# Reading an antibody interface, swap by swap

A glutamate sits on a helix of our target, a nuclear transport factor 2 family protein from Pseudomonadota, with tyrosine and arginine side chains of an antibody Fv gathered around it. Neighbouring loops and strands complete the site.

Target: MQIQNHSDAVLIRTARAAQTAAIATGDFQAVASFWTEDITVRRALGQAVQGVKEALAALQPDDASVVPLVYQRETESVDVSADGLLAFEVGRWVGHPGEVQASPVIGGRYAAQWVKQDGRWRIRAEIFVALGKT

Starting Fv: VH: EVQLVESGGGLVQPGGSLRLSCAASGFTLDNRYTHWVRQAPGKGLEWVAYIYAYRGTTSYADSVKGRFTISADTSKNTAYLQMNSLRAEDTAVYYCAREPTSGMAIDFIHYWGQGTLVTVSS VL: DIQMTQSPSSLSASVGDRVTITCRASQSVSLYLAWYQQKPGKAPKLLIYSALILASGVPSRFSGSGSGTDFTLTISSLQPEDFATYYCQQSESTRYTFGQGTKVEIK

Co-folded model of the target and the binder:
Amino acid sequence: MQIQNHSDAVLIRTARAAQTAAIATGDFQAVASFWTEDITVRRALGQAVQGVKEALAALQPDDASVVPLVYQRETESVDVSADGLLAFEVGRWVGHPGEVQASPVIGGRYAAQWVKQDGRWRIRAEIFVALGKT
Amino acid sequence: EVQLVESGGGLVQPGGSLRLSCAASGFTLDNRYTHWVRQAPGKGLEWVAYIYAYRGTTSYADSVKGRFTISADTSKNTAYLQMNSLRAEDTAVYYCAREPTSGMAIDFIHYWGQGTLVTVSS
Amino acid sequence: DIQMTQSPSSLSASVGDRVTITCRASQSVSLYLAWYQQKPGKAPKLLIYSALILASGVPSRFSGSGSGTDFTLTISSLQPEDFATYYCQQSESTRYTFGQGTKVEIK
């Protein structure tokens, strides 16, 4: 049981890293594959989004003239429930203008609820907090 | 290419009504916040209202609440501002404006139309 | 509503001057603050968002600072194209508000 929860925590860290890589390359279908259909996000600086359609729309650039922030997230801890079906992640995030090699201009912390569905870990809810310039 | 084009401005008497349109192109306005911002001659910017058409969410400035109604027709990719019970102080250039997507963490008003003039005068 | 107060209301400056404009919110808006530039007869143009972040295509002489209630827009070396009116705007509330504006004039 404790070994399985450690393994689940590693799977969640791996999923977060894969999603972060997908954000950096603009692979928004891959990003969305880590969400539940009822994903909710309380944005750090912006309106909350509910559901995959809104979350995808929030990530997709409107046109090529806008240089988006590229978000990088790093997991600090993952706590898995006793039954192995729920998890609580906390981490740090930064936003880079245009590419991950640029100096970040803002950052903070986040928390996420993960759920295990059909053997896969998916994010059900996220809360982002901006803590200032980095 | 994102574009916002306002129309429907003109001269109207106090107590009258007018409907402004904001035609959007280069994006679907359904999952975006669309704003109206006005500017009286020689004065500063005043936010008027927004709509998020996907959920039907609206917000209004106190100065227009109860008199103005913002709406959207997603099949025409167009937002509207219905202005009733117009007053002289509603005289302004009305801009349609929009928040882009900037990821999950941050939003802001980035795109602006050219504005349409509403004059409320007897 | 959250009142946004800019200082000064107007200023005169020469090309090359460092210009500082402040904006104070009546309550905390965290980092939900943007700066806009507007020239006569034109729509506003976004300069700074999230109090700190330079918008795409905006020259690096522009910078923003502050959080909470006190914010500053700085132009490090004023250029001829920077003579305009500048507005701050909060989006922390569901009712957005603008500052009254700061006119930057040549002299």

All structures and outcomes here are computed rather than measured, with each swap judged from a model of the complex. Antibody residues are marked heavy or light, and numbering runs sequentially along each chain.

## Step 1. Heavy R55T and light S56N

What happens if heavy R55T and light S56N enter the starting design together?

Prediction: Computed binding goes down. Heavy R55 had a salt bridge with target E54 and a hydrogen bond to target Q50, while light S56 lay against target V67. The variant cannot be placed reliably, and this step cannot separate the swaps. Both are dropped.

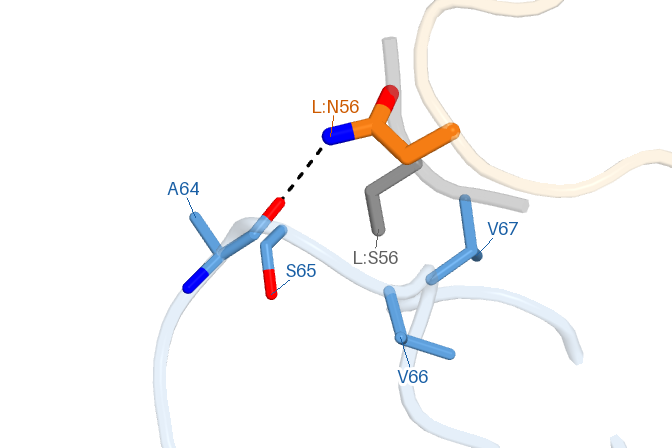
Light S56N near target A64 to V67, with the old side chain gray, the new one orange and the target blue. Each close-up shows one of several predicted models, with close polar atoms joined by dashes; a bond that most other predictions lack is treated as absent in the text.

## Step 2. Light I53N

How does a polar amide fare in light I53N?

Prediction: The swap is predicted to be damaging. The isoleucine rested on target L69, V105 and I106, a greasy patch that probably suits asparagine poorly, though no dependable pose shows this. The starting design remains the running best.

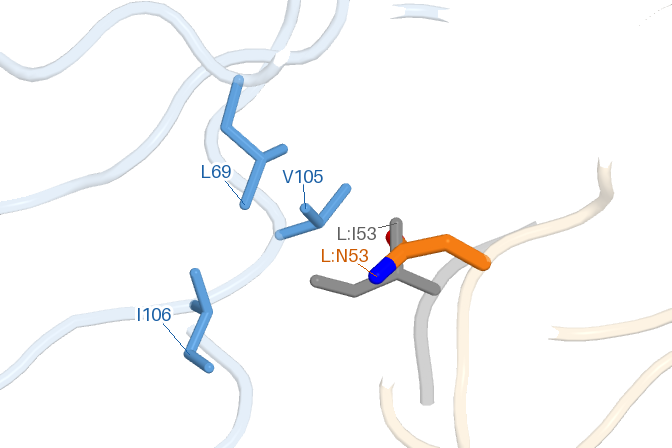
Light I53N beside target L69, V105 and I106.

## Step 3. Light Y32R

What about trading a ring for a charge, with light Y32R?

Prediction: The modelled interface improves. Tyrosine touched target L45 and hydrogen-bonded to the backbone of target A44, whereas arginine bonds to the backbone of target G46. Its flexible hydrogen-bond donor may suit this loop, although the contacts alone hardly explain the gain. The swap is kept.

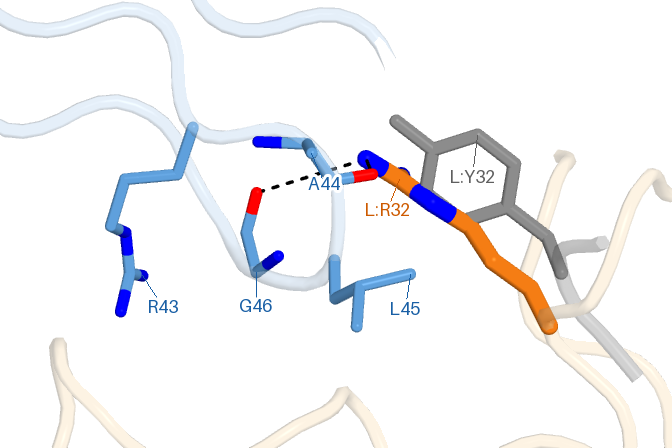
Light Y32R along target R43 to G46.

## Step 4. Heavy Y52F

Heavy Y52F removes a hydroxyl. What do you expect?

Prediction: This variant is predicted to bind far worse. Heavy Y52 both pressed against target E54 and hydrogen-bonded to it. Phenylalanine cannot donate that bond, which is the likely cause, but the model finds no trustworthy placement to inspect. Tyrosine stays.

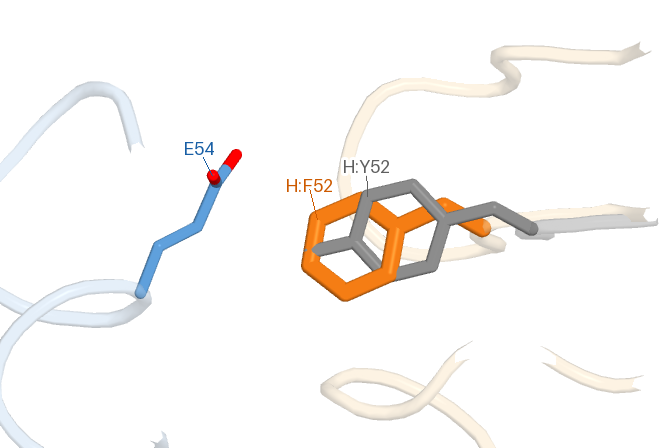
Heavy Y52F next to target E54.

## Step 5. Heavy R55N

What does heavy R55N do on its own?

Prediction: It is predicted to be strongly deleterious. Arginine lay against target Q50 and paired with target E54. The new pose is uncertain, but a short, neutral side chain presumably lacks the reach and charge for that job. Arginine is retained.

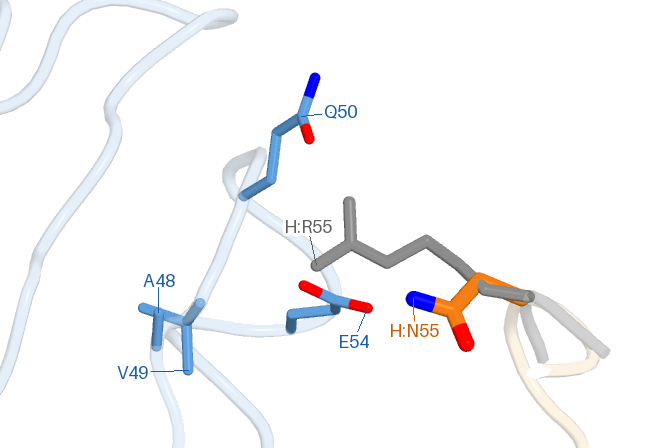
Heavy R55N, overlaid on the earlier design's pose, with target A48, V49, Q50 and E54.

## Step 6. Heavy N31L

How does the target's helix receive a hydrophobic neighbour, heavy N31L?

Prediction: Computed binding goes up. Asparagine only grazed target A57, while leucine settles across target K53, E54 and A57. Even charged residues offer nonpolar stems, and covering them seems to outweigh the loss of heavy D30's salt bridge with target K53. This becomes the running best.

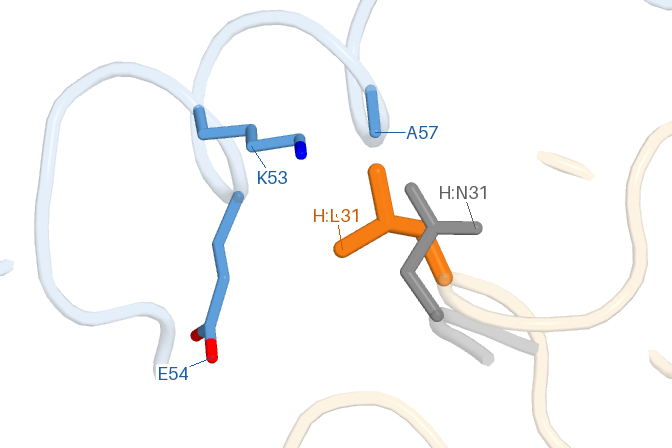
Heavy N31L beside target K53, E54 and A57.

## Step 7. Heavy Y33R and heavy M104P

What follows from combining heavy Y33R with heavy M104P?

Prediction: The pair is predicted to be neutral. Heavy R33 keeps the tyrosine's contact with target Q47 and adds a hydrogen bond to it. Proline meets target Y71, where methionine met target R43 and L59. The effects may be small or may cancel, and neither swap is kept.

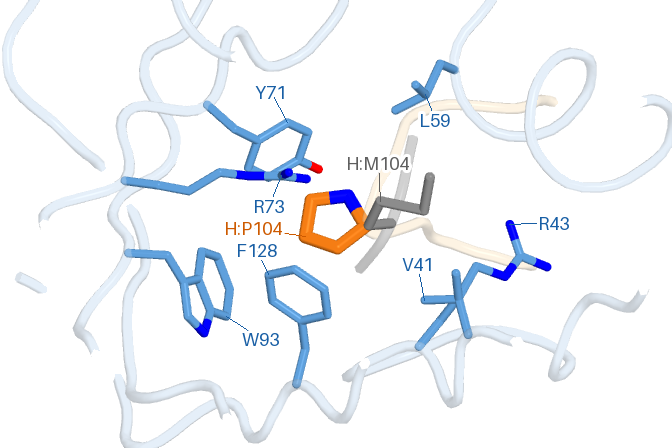
Heavy M104P among target residues including R43, L59 and Y71.

## Step 8. Heavy P100A and heavy A105L

Now take heavy P100A and heavy A105L, both in CDR-H3. Which way do they go?

Prediction: Together they are predicted to be highly advantageous. Heavy A105 only skimmed the surface, but leucine nestles against target Y71, W93 and F128, and its backbone hydrogen-bonds to those of target A44 and L45. Heavy A100, like the proline, makes only glancing contact. Elsewhere, heavy R32 gains bonds to the backbone of target A57 and Q60, and heavy V2 meets target D63.

Filling the aromatic pocket is a plausible explanation, yet removing proline may also let the loop settle, so the credit belongs to the pair. Both are carried forward.

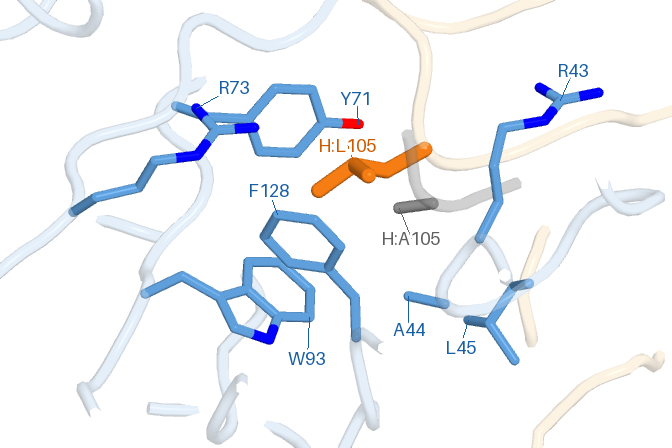
Heavy A105L with target residues including A44, L45, Y71, W93 and F128.

## Step 9. Light L31F

What does a larger hydrophobe do in light L31F?

Prediction: Computed binding hardly moves. Phenylalanine keeps leucine's contact with target L45 and extends to target A130, L131 and G132, while heavy R55 loses its bond to the backbone of target A48. Broader contact brings no evident net gain, and leucine stays.

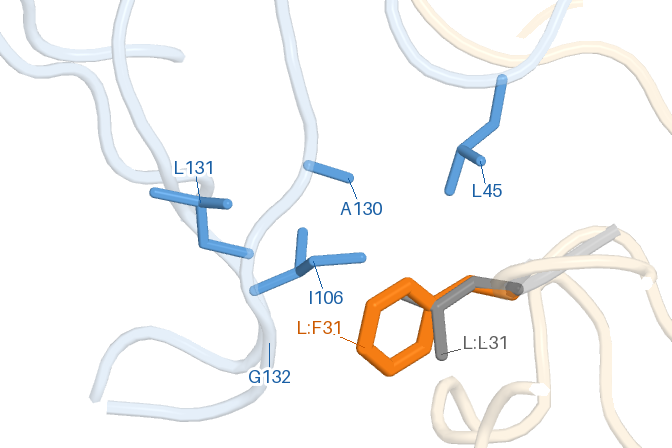
Light L31F near target L45, I106 and A130 to G132.

## Step 10. Light I53W

How does the target's greasy patch respond to light I53W?

Prediction: The modelled interface deteriorates. Tryptophan still touches target V105 and I106 but gives up target L69. Heavy S102 gains a bond to target V67, while heavy-chain contacts with target Q60 and D63 are lost. Taken with step 2, this suggests the patch needs a compact shape as well as hydrophobicity. Isoleucine remains.

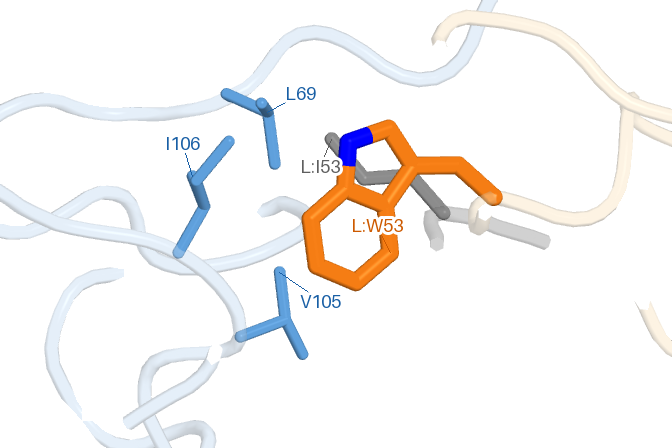
Light I53W beside target L69, V105 and I106.

## Step 11. Heavy M104L

Does branching the side chain, with heavy M104L, make a difference?

Prediction: The swap is predicted to be tolerated, without gain. Leucine keeps contact with target W35 and L59 and the backbone bond to target R43. It leaves target V41 but adds a backbone bond to target A58. The running best is unchanged.

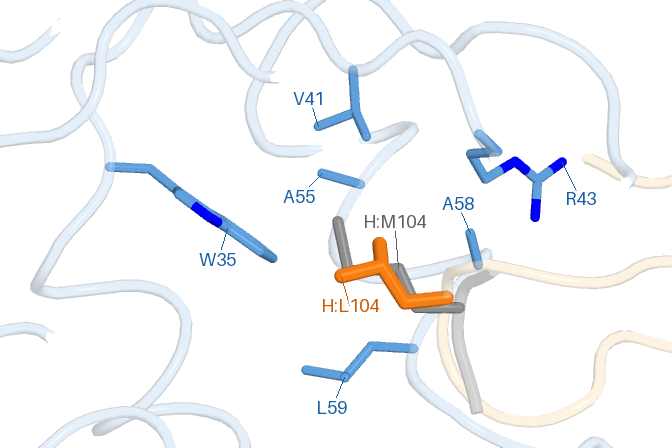
Heavy M104L among target W35, V41, R43, A55, A58 and L59.

## Step 12. Heavy F108L

What happens when heavy F108L takes a ring out of CDR-H3?

Prediction: The variant is predicted to bind about as well. Phenylalanine merely brushed target V66, and leucine finds no lasting partner, so probably little was at stake. Contacts elsewhere shift both ways, and the swap is set aside.

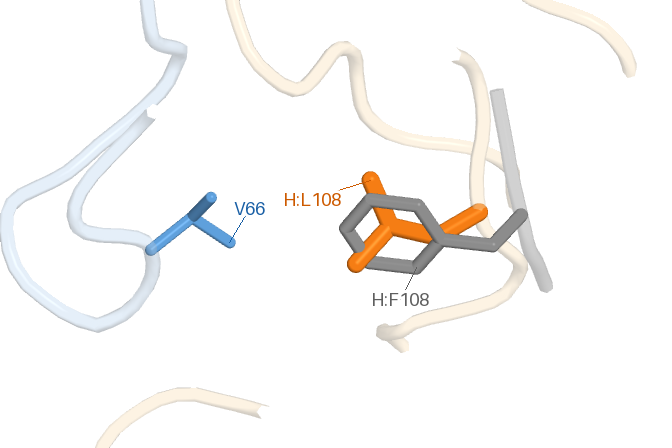
Heavy F108L near target V66.

## Step 13. Light S30D

And if light S30D adds a negative charge?

Prediction: Computed binding stays level. Serine was at the fringe of target L45, and aspartate makes no consistent contact. Light R32 loses its bond to target G46, as it also does in steps 11 and 12, so that bond alone is unlikely to explain step 3. Serine stays.

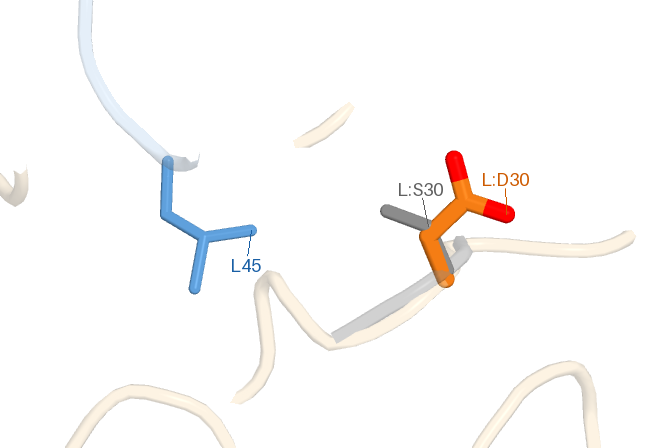
Light S30D near target L45.

## Step 14. Heavy L105W

How does the aromatic pocket take the extra bulk of heavy L105W?

Prediction: The change is predicted to be neutral. Tryptophan preserves the backbone bonds to target A44 and L45 and the contact with target F128. It exchanges target Y71 and W93 for W35, V41, R43, A55, A58 and L59, while heavy T101 and S102 lose hydrogen bonds. The new packing may simply offset those losses. Leucine is retained.

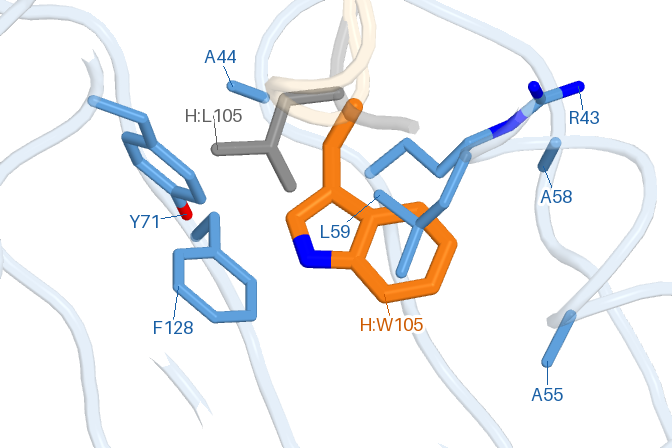
Heavy L105W with target residues including R43, A58, L59, Y71 and F128.

## Step 15. Heavy R55K and heavy Y111N

What do you expect from heavy R55K together with heavy Y111N?

Prediction: The modelled interface holds steady. Lysine maintains the salt bridge with target E54, though not arginine's contacts with target A48 and Q50. Asparagine still hydrogen-bonds to target D63 but lacks tyrosine's packing against target D62 and D63. Set beside steps 1 and 5, this points to positive charge as the key at heavy position 55. Neither swap is adopted.

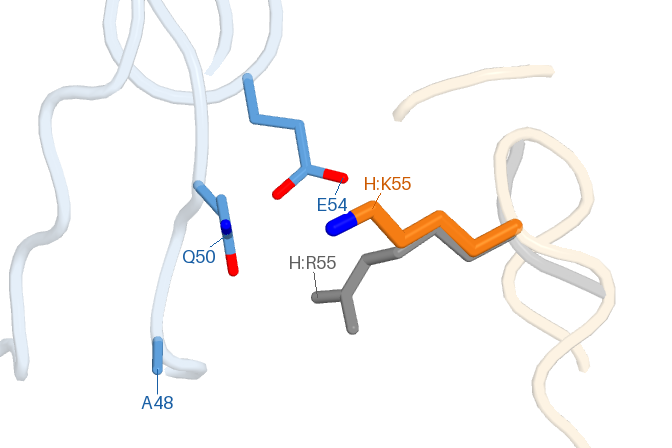
Heavy R55K beside target A48, Q50 and E54.

## Step 16. Heavy M104G

What if heavy M104G removes the side chain altogether?

Prediction: Computed binding is essentially unchanged. Methionine's packing against target W35, V41 and L59 disappears, but glycine's backbone still bonds to target R43 and now also to target A58. Since leucine and, in a pair, proline are also tolerated, this side chain appears to matter little. Methionine stays.

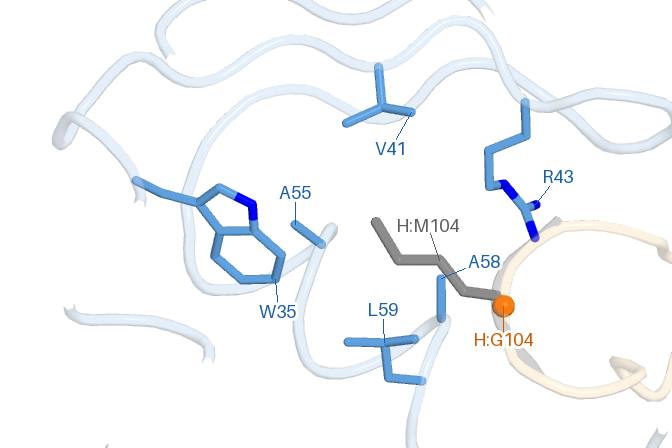
Heavy M104G among target W35, V41, R43, A55, A58 and L59.

## What does this target want?

The overall best is the design from step 8, which carries light Y32R and heavy N31L, P100A and A105L. It is predicted to bind far better than the start, with a confidently modelled interface.

Final Fv: VH: EVQLVESGGGLVQPGGSLRLSCAASGFTLDLRYTHWVRQAPGKGLEWVAYIYAYRGTTSYADSVKGRFTISADTSKNTAYLQMNSLRAEDTAVYYCAREATSGMLIDFIHYWGQGTLVTVSS VL: DIQMTQSPSSLSASVGDRVTITCRASQSVSLRLAWYQQKPGKAPKLLIYSALILASGVPSRFSGSGSGTDFTLTISSLQPEDFATYYCQQSESTRYTFGQGTKVEIK

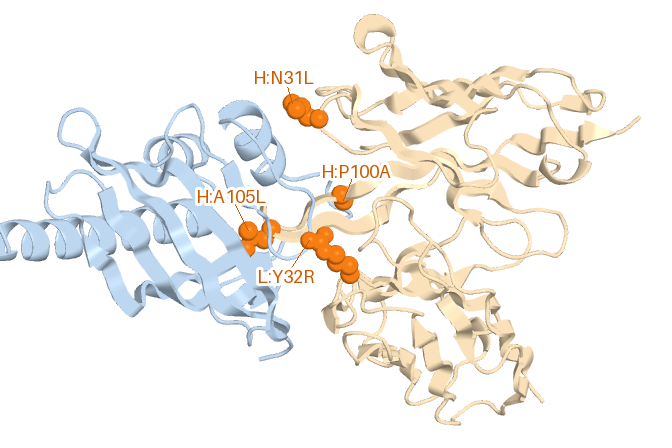
The final complex, with the target pale blue, the binder pale orange and the side chains that differ from the start as orange spheres.

Around target E54, the predictions favor a tyrosine hydroxyl at heavy 52, a long positive side chain at heavy 55, and leucine at heavy 31 to lie along the helix. In CDR-H3 they favor alanine at heavy 100 together with a large hydrophobe at heavy 105, whose backbone pairs with target A44 and L45. Light 32 does better with arginine than tyrosine, and light 53 suits a compact hydrophobe such as isoleucine. Heavy R32 and R98 form salt bridges with target D62, though no swap tests them.

The swaps at heavy 104 and 108 and light 30 and 31 make little computed difference, even where they add contact. What the predictions discourage is removing the hydroxyl or the positive charge facing target E54, and placing a polar or oversized side chain against target L69, V105 and I106.